# Antibody recognition of a cytosolic protein from Bacillales

The target was a cytosolic protein from Bacillales: MDHANIGDFTKNPKTGEISKMSGGGHGQDNINFLEKNGIEYNIEKTYSNGVRVGNVPEHKSKGKRTGTGQAWFPENWTKEEIGRAGDYVANMSAHKDIADGITIFGEYNGVRVGVIKTNGEIGTIFPDNMIQP

The starting antibody Fv, numbered sequentially along its heavy (H:) and light (L:) chains, was: VH: EVQLVQSGAEVKKPGSSVKVSCKASGGTFKKFRISWVRQAPGQGLEWMGVIAVLSGYTNYAQKFQGRVTITADESTSTAYMELSSLRSEDTAVYYCARRKPGYNALESWGQGTLVTVSS VL: NFMLTQPHSVSESPGKTVTISCTRSSGSIGGSVVQWYQQRPGSAPTTVIYESSKRPSGVPDRFSGSIDSSSNSASLTISGLKTEDEADYYCQSYDSSLRSLVFGGGTKLTVL

In silico complex, binder last:
Amino acid sequence: MDHANIGDFTKNPKTGEISKMSGGGHGQDNINFLEKNGIEYNIEKTYSNGVRVGNVPEHKSKGKRTGTGQAWFPENWTKEEIGRAGDYVANMSAHKDIADGITIFGEYNGVRVGVIKTNGEIGTIFPDNMIQP
Amino acid sequence: EVQLVQSGAEVKKPGSSVKVSCKASGGTFKKFRISWVRQAPGQGLEWMGVIAVLSGYTNYAQKFQGRVTITADESTSTAYMELSSLRSEDTAVYYCARRKPGYNALESWGQGTLVTVSS
Amino acid sequence: NFMLTQPHSVSESPGKTVTISCTRSSGSIGGSVVQWYQQRPGSAPTTVIYESSKRPSGVPDRFSGSIDSSSNSASLTISGLKTEDEADYYCQSYDSSLRSLVFGGGTKLTVL
Repeated sequence: MDHANIGDFTKNPKTGEISKMSGGGHGQDNINFLEKNGIEYNIEKTYSNGVRVGNVPEHKSKGKRTGTGQAWFPENWTKEEIGRAGDYVANMSAHKDIADGITIFGEYNGVRVGVIKTNGEIGTIFPDNMIQP
Repeated sequence: EVQLVQSGAEVKKPGSSVKVSCKASGGTFKKFRISWVRQAPGQGLEWMGVIAVLSGYTNYAQKFQGRVTITADESTSTAYMELSSLRSEDTAVYYCARRKPGYNALESWGQGTLVTVSS
Repeated sequence: NFMLTQPHSVSESPGKTVTISCTRSSGSIGGSVVQWYQQRPGSAPTTVIYESSKRPSGVPDRFSGSIDSSSNSASLTISGLKTEDEADYYCQSYDSSLRSLVFGGGTKLTVL
């Protein structure tokens, strides 16, 4: 759950300090971590359901550095709520035969949620950055 | 809700420095980002820099790099902007403005502080 | 880095509609959001549009914002123009490469 909520970061090999965001990080705990560590991020749009989309200019992934490639769940969604959303989407009957690495979508508590499975288990949980109700 | 009250007008000589204060009330000051924006007479708005109060992170417009210092004091809920080596073209109204972390819209503006630089 | 260009001035009669443009010099305007500020003489600016098209509470719905990707510009539209709308208007965006706010040069709106 730390991947989807707080996210993953690299470290500067010379100082050991947090360097670049590398993946995940779709919960409010990611935003809190970015702010606390002085890592730049931009929230470009807030959907009416509270989903926020934007970018992290120093992200390792080019698609997350500008525009709206990064998405965050509503501020009030806890790590546990994100987990429940992932479980709900992954267990929808429409998704029972979907292979690892394929993005599947469903709506949970008014949010369009994406899930990617790894080794038969939930690997990634994120809000859709392009389509929300 | 959030209010920003700035220090009063100042008259300065060329080569000196000015330090403008911006006291916040309402909200949680340590979660604020405070930007400074100036406006010369008859001219437009010019962004100078920002402080993220929680981390102490600052970023300055290149034009002011080396001359501007932005600080914050959590115990008094006050942000400061200091501009050194003043010249006549630094005559302007200086505004502080608050933005939520991560958002790029300025939401609450101080009333402005006129700084006049004259010999 | 980029610049935002606005017309220096626009004028229109009460009750009519005016549109103020804000053109981005490089990079796509659709990759970021645009804010609009109103500044009356002697006053601090106030926000009339954020996130390109949203209005803060208290801003009349006759103020609207839009993006036109083909001209790489944003627009502030004021319908049902009133004399109290006479002010300077600034667009603003964010330059991620400089981590800086960028303001347009401002537009003086005169209501005749």

All structures and binding outcomes here were computed rather than measured.

## The heavy-chain loops near target Glu35

The first mutant, H:Pro101Gly, replaced a CDR-H3 proline that rested against the target's Glu35 (target residues carry no prefix). Our model suggested that the substitution hindered recognition of the target, so the starting design remained the baseline, the best design so far. The mutant could not be placed reliably on the target. Glycine lacks both the nonpolar ring of proline and its restraint on the backbone, and either loss may have mattered.

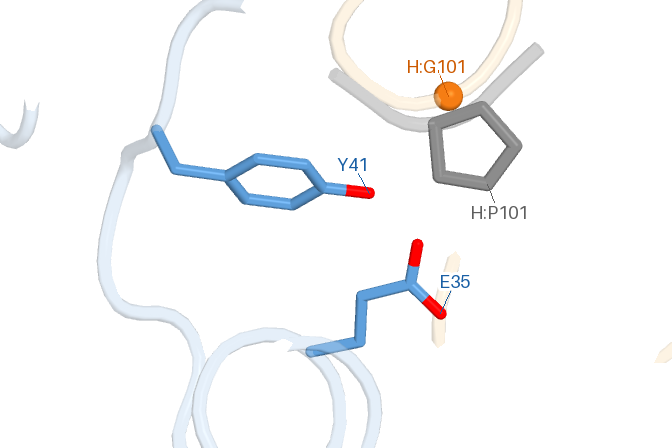
H:Pro101Gly is shown with Glu35 and Tyr41, with the old side chain in gray, the new residue in orange and target residues in blue. Here and below, any dashes link polar atoms that lie close in one sampled model; the description keeps to bonds found in a majority of the models.

H:Arg33Met exchanged a CDR-H1 arginine that formed a salt bridge with Glu35. Per the model, binding moved neither clearly up nor down, and the baseline was kept. Methionine found no lasting partner, while L:Tyr94 gained a hydrogen bond to Asn42. That bond may have offset the loss, or the salt bridge may have contributed little, as is common for ion pairs exposed to water.

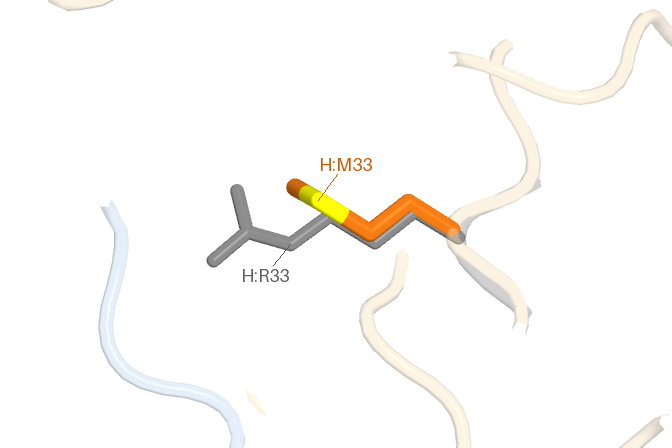
H:Arg33Met is shown with the old binder laid onto the new pose and no target residue close enough to draw.

H:Tyr57Met altered a CDR-H2 tyrosine with no stable target contact. Predicted binding was higher, and this mutant became the baseline. H:Met57 lay against Gly38, and nearby H:Leu54 added Glu35 to its existing contact with Lys36. In this pose, a flexible side chain may have fitted the backbone just beyond the target helix more easily than a rigid ring.

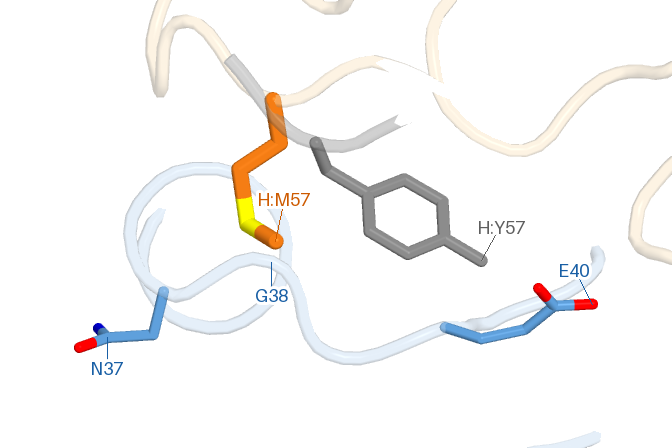
H:Tyr57Met is shown with target Asn37, Gly38 and Glu40.

In the same loop, H:Ala52Asn enlarged a residue that only grazed Glu35. The model suggested that this impaired recognition, and it was not adopted. Asparagine formed a hydrogen bond to Glu35, but H:Leu54 lost its packing against Lys36. In this setting, the new bond perhaps failed to repay the lost packing and the cost of stripping water from an amide.

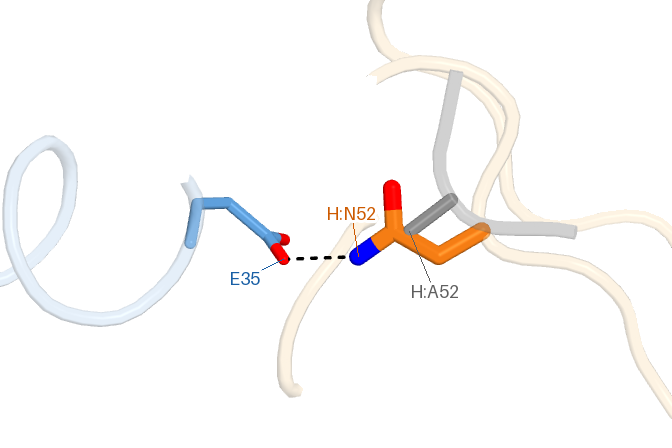
H:Ala52Asn is shown beside target Glu35.

## CDR-H3 and the surrounding loops

H:Pro101Val + H:Gly102Tyr + L:Lys54Gln changed the proline against Glu35, the glycine whose backbone bonded to that of Ile43, and a CDR-L2 lysine hydrogen-bonded to the Thr46 backbone. Modelled binding fell far below the baseline, and the mutant was set aside. No dependable pose emerged. A bulky residue at H:102 could have obstructed the close approach of the two backbones, but the effects of the three substitutions could not be separated.

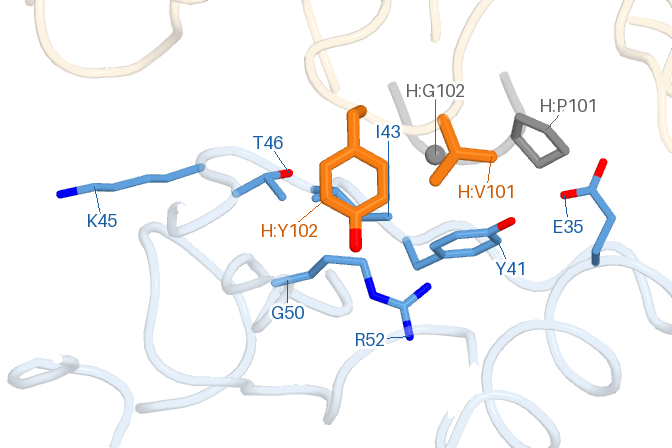
H:Pro101Val and H:Gly102Tyr are laid onto the earlier pose, among target residues including Glu35, Tyr41, Ile43 and Arg52.

H:Lys31Val replaced a CDR-H1 lysine that had no persistent contact with the target. Expected binding was much lower, and the baseline stood. The position of the antibody became uncertain, which the contacts did not explain. An indirect effect on loop shape or charge, dependent on the surrounding sequence, was possible.

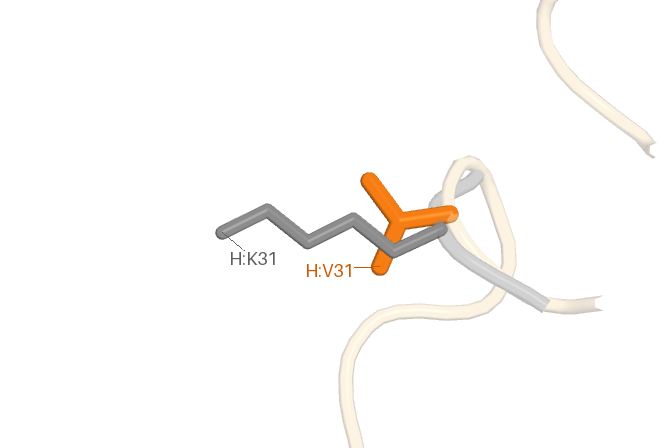
H:Lys31Val is laid onto the earlier pose, with no target residue near enough to draw.

H:Asn104Pro changed a CDR-H3 residue in slight contact with Asn42. Our model indicated that this severely hindered recognition, and asparagine was retained. The complex had no well-defined arrangement. Proline removes both the side-chain amide and the backbone NH while restricting the chain, so it may have distorted the loop that presented H:Gly102 to Ile43.

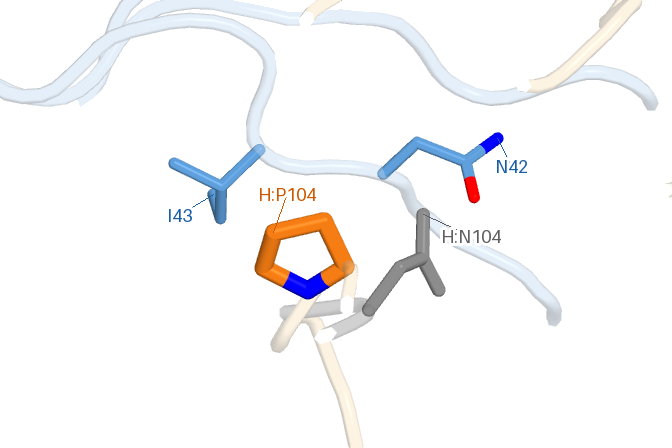
H:Asn104Pro is shown with target Asn42 and Ile43.

In CDR-L1, L:Ser32Asp replaced a serine that brushed Glu44. Per the model, binding moved sharply downward, so serine stayed. Although the mutant's contacts could not be assigned, repulsion between the new carboxylate and Glu44 was a plausible cause. Charges can interact even where side chains scarcely meet.

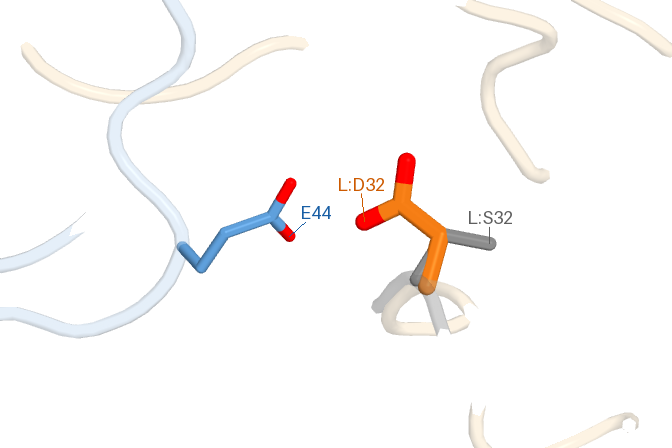
L:Ser32Asp is laid onto the earlier pose beside target Glu44.

H:Ala52Arg + H:Leu54Arg + H:Gly102Phe altered the alanine near Glu35, the leucine against Glu35 and Lys36, and the glycine paired with Ile43. Computed binding was far lower, and none of the three was kept. No credible bound geometry was found. An aromatic residue at H:102 again accompanied a large loss, although crowding by the two arginines or their repulsion from Lys36 could also have been responsible.

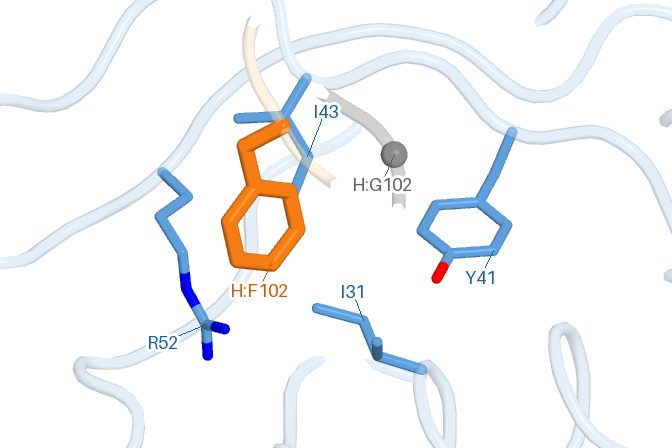
H:Gly102Phe is laid onto the earlier pose with target Ile31, Tyr41, Ile43 and Arg52.

H:Lys31Val + H:Ala52Asn + H:Arg99Met combined two earlier substitutions with one in CDR-H3. Neither the lysine nor the arginine had held a steady target contact, and the alanine only skimmed Glu35. The model suggested that the combination enhanced recognition, and it became the baseline, with H:Met57 still in place.

The antibody shifted on the target. H:Val31 settled against Gly38, and H:Asn52 hydrogen-bonded to the backbone of that glycine. H:Arg33 left Glu35 to pack and form a salt bridge with Glu40, H:Pro101 gained contact with Tyr41, and H:Leu54 lost its hold on Glu35 and Lys36. Since H:Lys31Val and H:Ala52Asn had each been unfavorable alone, their value apparently depended on context, perhaps on the new pose. H:Arg99Met was never examined alone, so the gain could be credited only to the combination.

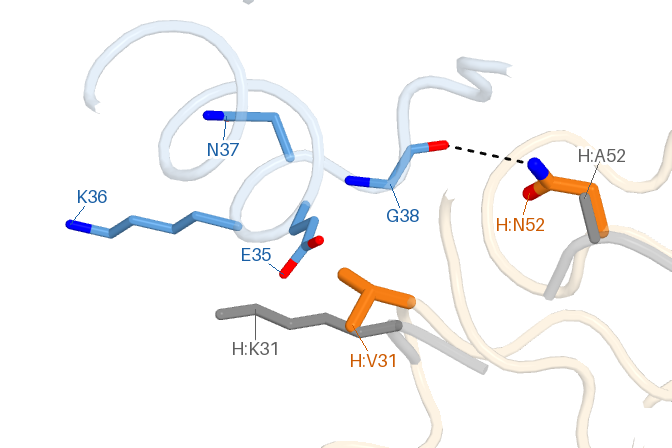
H:Lys31Val and H:Ala52Asn are shown with target Glu35, Lys36, Asn37 and Gly38, with the old binder laid onto the new pose.

## The target segment from Ile43 to Thr46

L:Gly31Arg added a long, charged side chain where glycine had lightly touched Glu44. Modelled binding stayed about level with the baseline, and the substitution was not carried forward. Arginine leaned on Thr46 but made no salt bridge with Glu44. Its added packing may have been just enough to pay for ordering a flexible side chain.

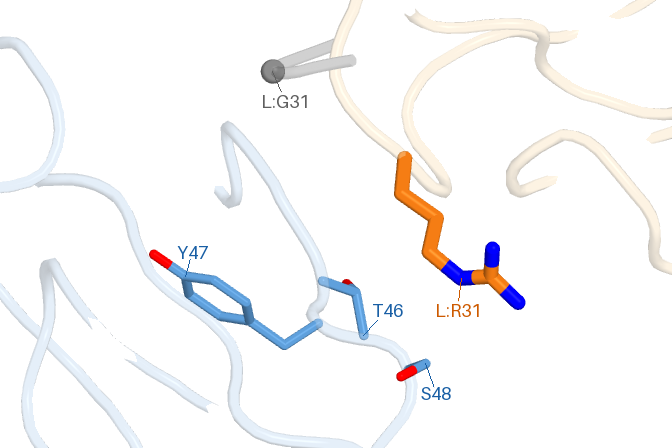
L:Gly31Arg is shown with target Thr46, Tyr47 and Ser48, with the old binder laid onto the new pose.

L:Val33Thr exchanged a methyl group for a hydroxyl in a residue that now made only marginal contact with Ile43 and Glu44. Predicted binding was much lower, and valine was kept. The model could not settle on a pose. Because the two side chains are similar in shape, the loss pointed to a need for nonpolar character, either at the interface or within the antibody.

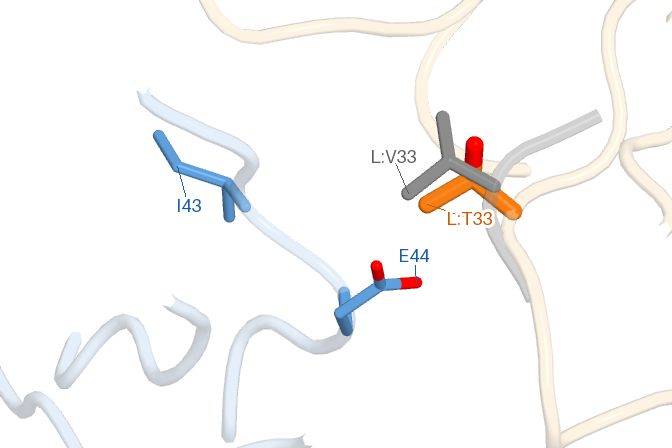
L:Val33Thr is shown with target Ile43 and Glu44.

H:Tyr103Gln replaced the CDR-H3 ring that lay against Ile43. Our model suggested that this greatly weakened recognition, and the baseline was unchanged. No trustworthy placement remained from which to read new contacts. Flexible, polar glutamine probably could not supply the broad surface that tyrosine had offered the hydrophobic isoleucine.

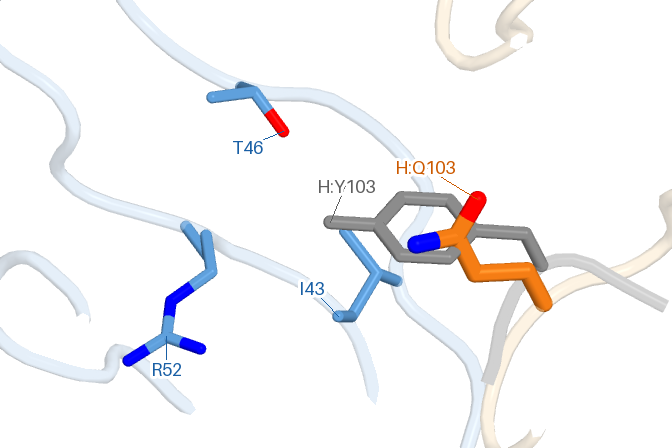
H:Tyr103Gln is shown with target Ile43, Thr46 and Arg52.

## The surface around target Glu40 and Glu58

H:Met57Tyr restored the starting residue at a position where, after the shift, methionine only grazed Glu58. Per the model, binding moved upward, and this mutant became the baseline. Tyrosine touched Glu58 just as lightly, so the contacts did not account for the gain. The opposite exchange had been favored earlier, suggesting that the preference at H:57 depended on the pose and on neighboring residues.

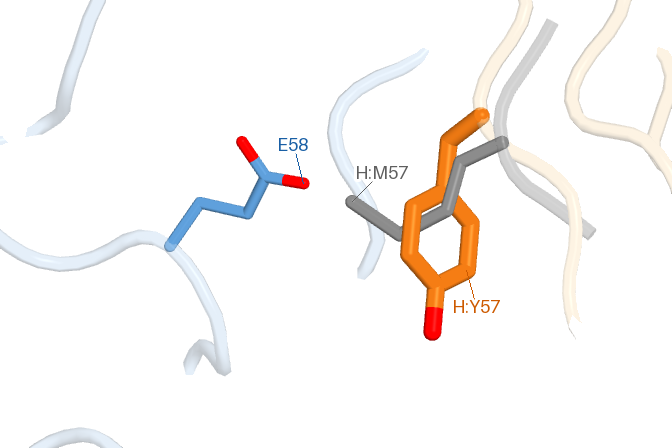
H:Met57Tyr is shown beside target Glu58.

H:Arg33Asn + H:Asn52Asp + H:Gly102Ser changed the arginine paired with Glu40, the asparagine bonded to the Gly38 backbone, and the glycine bonded to Ile43. Expected binding was far lower, and the mutant was dropped. Its bound arrangement was unresolved. Removing a positive charge and adding a negative one near Glu35 and Glu40 probably suited this acidic surface poorly, and serine may have strained CDR-H3, but no single cause was isolated.

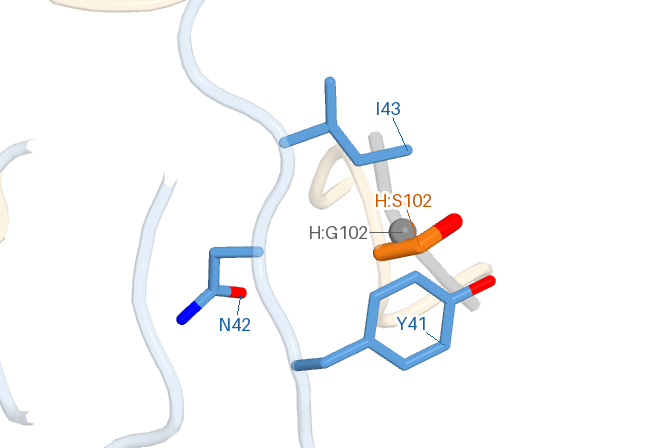
H:Gly102Ser is laid onto the earlier pose with target Tyr41, Asn42 and Ile43.

H:Pro101Met + L:Gly30Asp + L:Ser32Asn replaced the proline against Glu35 and Tyr41, a glycine that brushed Glu44 and Lys45, and the serine at the edge of Glu44. The model indicated poorer recognition, and the baseline was retained. Methionine spread across Glu35, Gly38, Ile39, Glu40 and Tyr41, and H:Asn52 gained a hydrogen bond to Glu40. L:Asp30 scarcely reached Lys45, and L:Asn32 only skimmed Glu44. Meanwhile, L:Tyr94 lost its hydrogen bond to Glu40, and L:Ser96 lost both its packing against Asn42 and its bond to Asn55. The CDR-L3 losses may have outweighed the broader heavy-chain contact, though they could not be traced to one substitution.

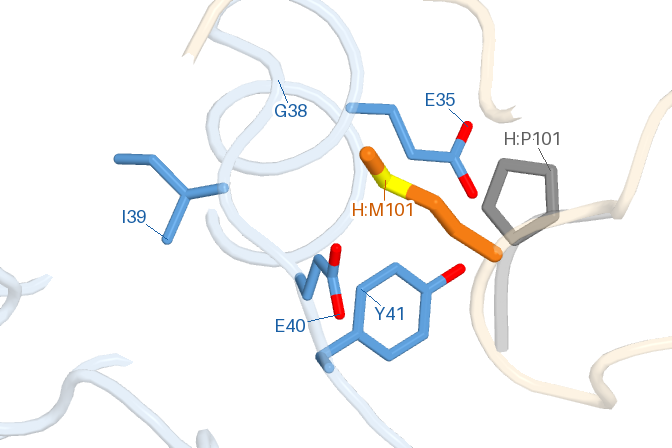
H:Pro101Met is shown with target Glu35, Gly38, Ile39, Glu40 and Tyr41.

## The interface as a whole

The best design overall carried H:Lys31Val + H:Ala52Asn + H:Arg99Met, with tyrosine restored at H:57. Its predicted binding ranked far above that of the starting design, and its interface was modelled with confidence.

Its sequence was: VH: EVQLVQSGAEVKKPGSSVKVSCKASGGTFKVFRISWVRQAPGQGLEWMGVINVLSGYTNYAQKFQGRVTITADESTSTAYMELSSLRSEDTAVYYCARMKPGYNALESWGQGTLVTVSS VL: NFMLTQPHSVSESPGKTVTISCTRSSGSIGGSVVQWYQQRPGSAPTTVIYESSKRPSGVPDRFSGSIDSSSNSASLTISGLKTEDEADYYCQSYDSSLRSLVFGGGTKLTVL

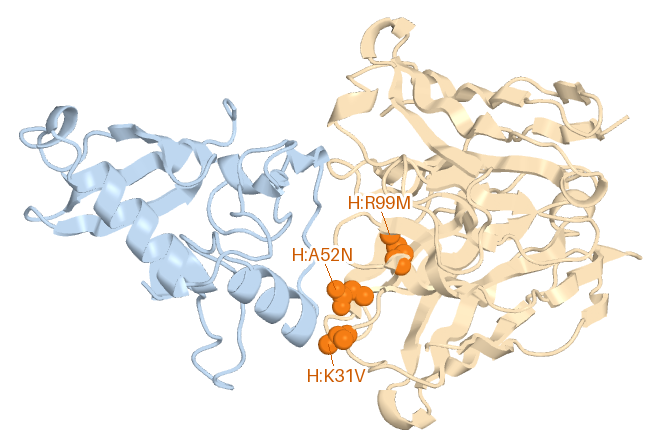
The whole final complex is shown with the target in pale blue, the binder in pale orange and side chains that differ from the start as orange spheres.

The predictions favored a binder that followed the target from Gly38 to Glu44 and met its acidic residues with positive charges and hydrogen-bond donors. H:Arg33 paired with Glu40, while L:Arg99 bridged Glu40 and Glu58 and lay against Pro57. Hydroxyl-bearing L:Tyr94 and L:Ser96 both packed against Asn42, the former bonding to Glu40 and the latter to Glu44 and Asn55. At Gly38, nonpolar H:Val31 and the amide-bearing H:Asn52 were favored only as a set with H:Met99, and in that setting H:57 preferred tyrosine to methionine.

In CDR-H3, the model favored proline at H:101 against Glu35 and Tyr41, glycine at H:102 for backbone pairing with Ile43, and asparagine at H:104 bonded to Asn42. Every mutant lacking that glycine fared far worse, although each also carried other substitutions. Aromatic H:Tyr103 and nonpolar L:Val33 appeared worth keeping even though neither was among the main final contacts. The predictions argued against polar replacements at those two positions, proline at H:104, an acidic side chain at L:32, and broader heavy-chain packing gained at the expense of CDR-L3 hydrogen bonds.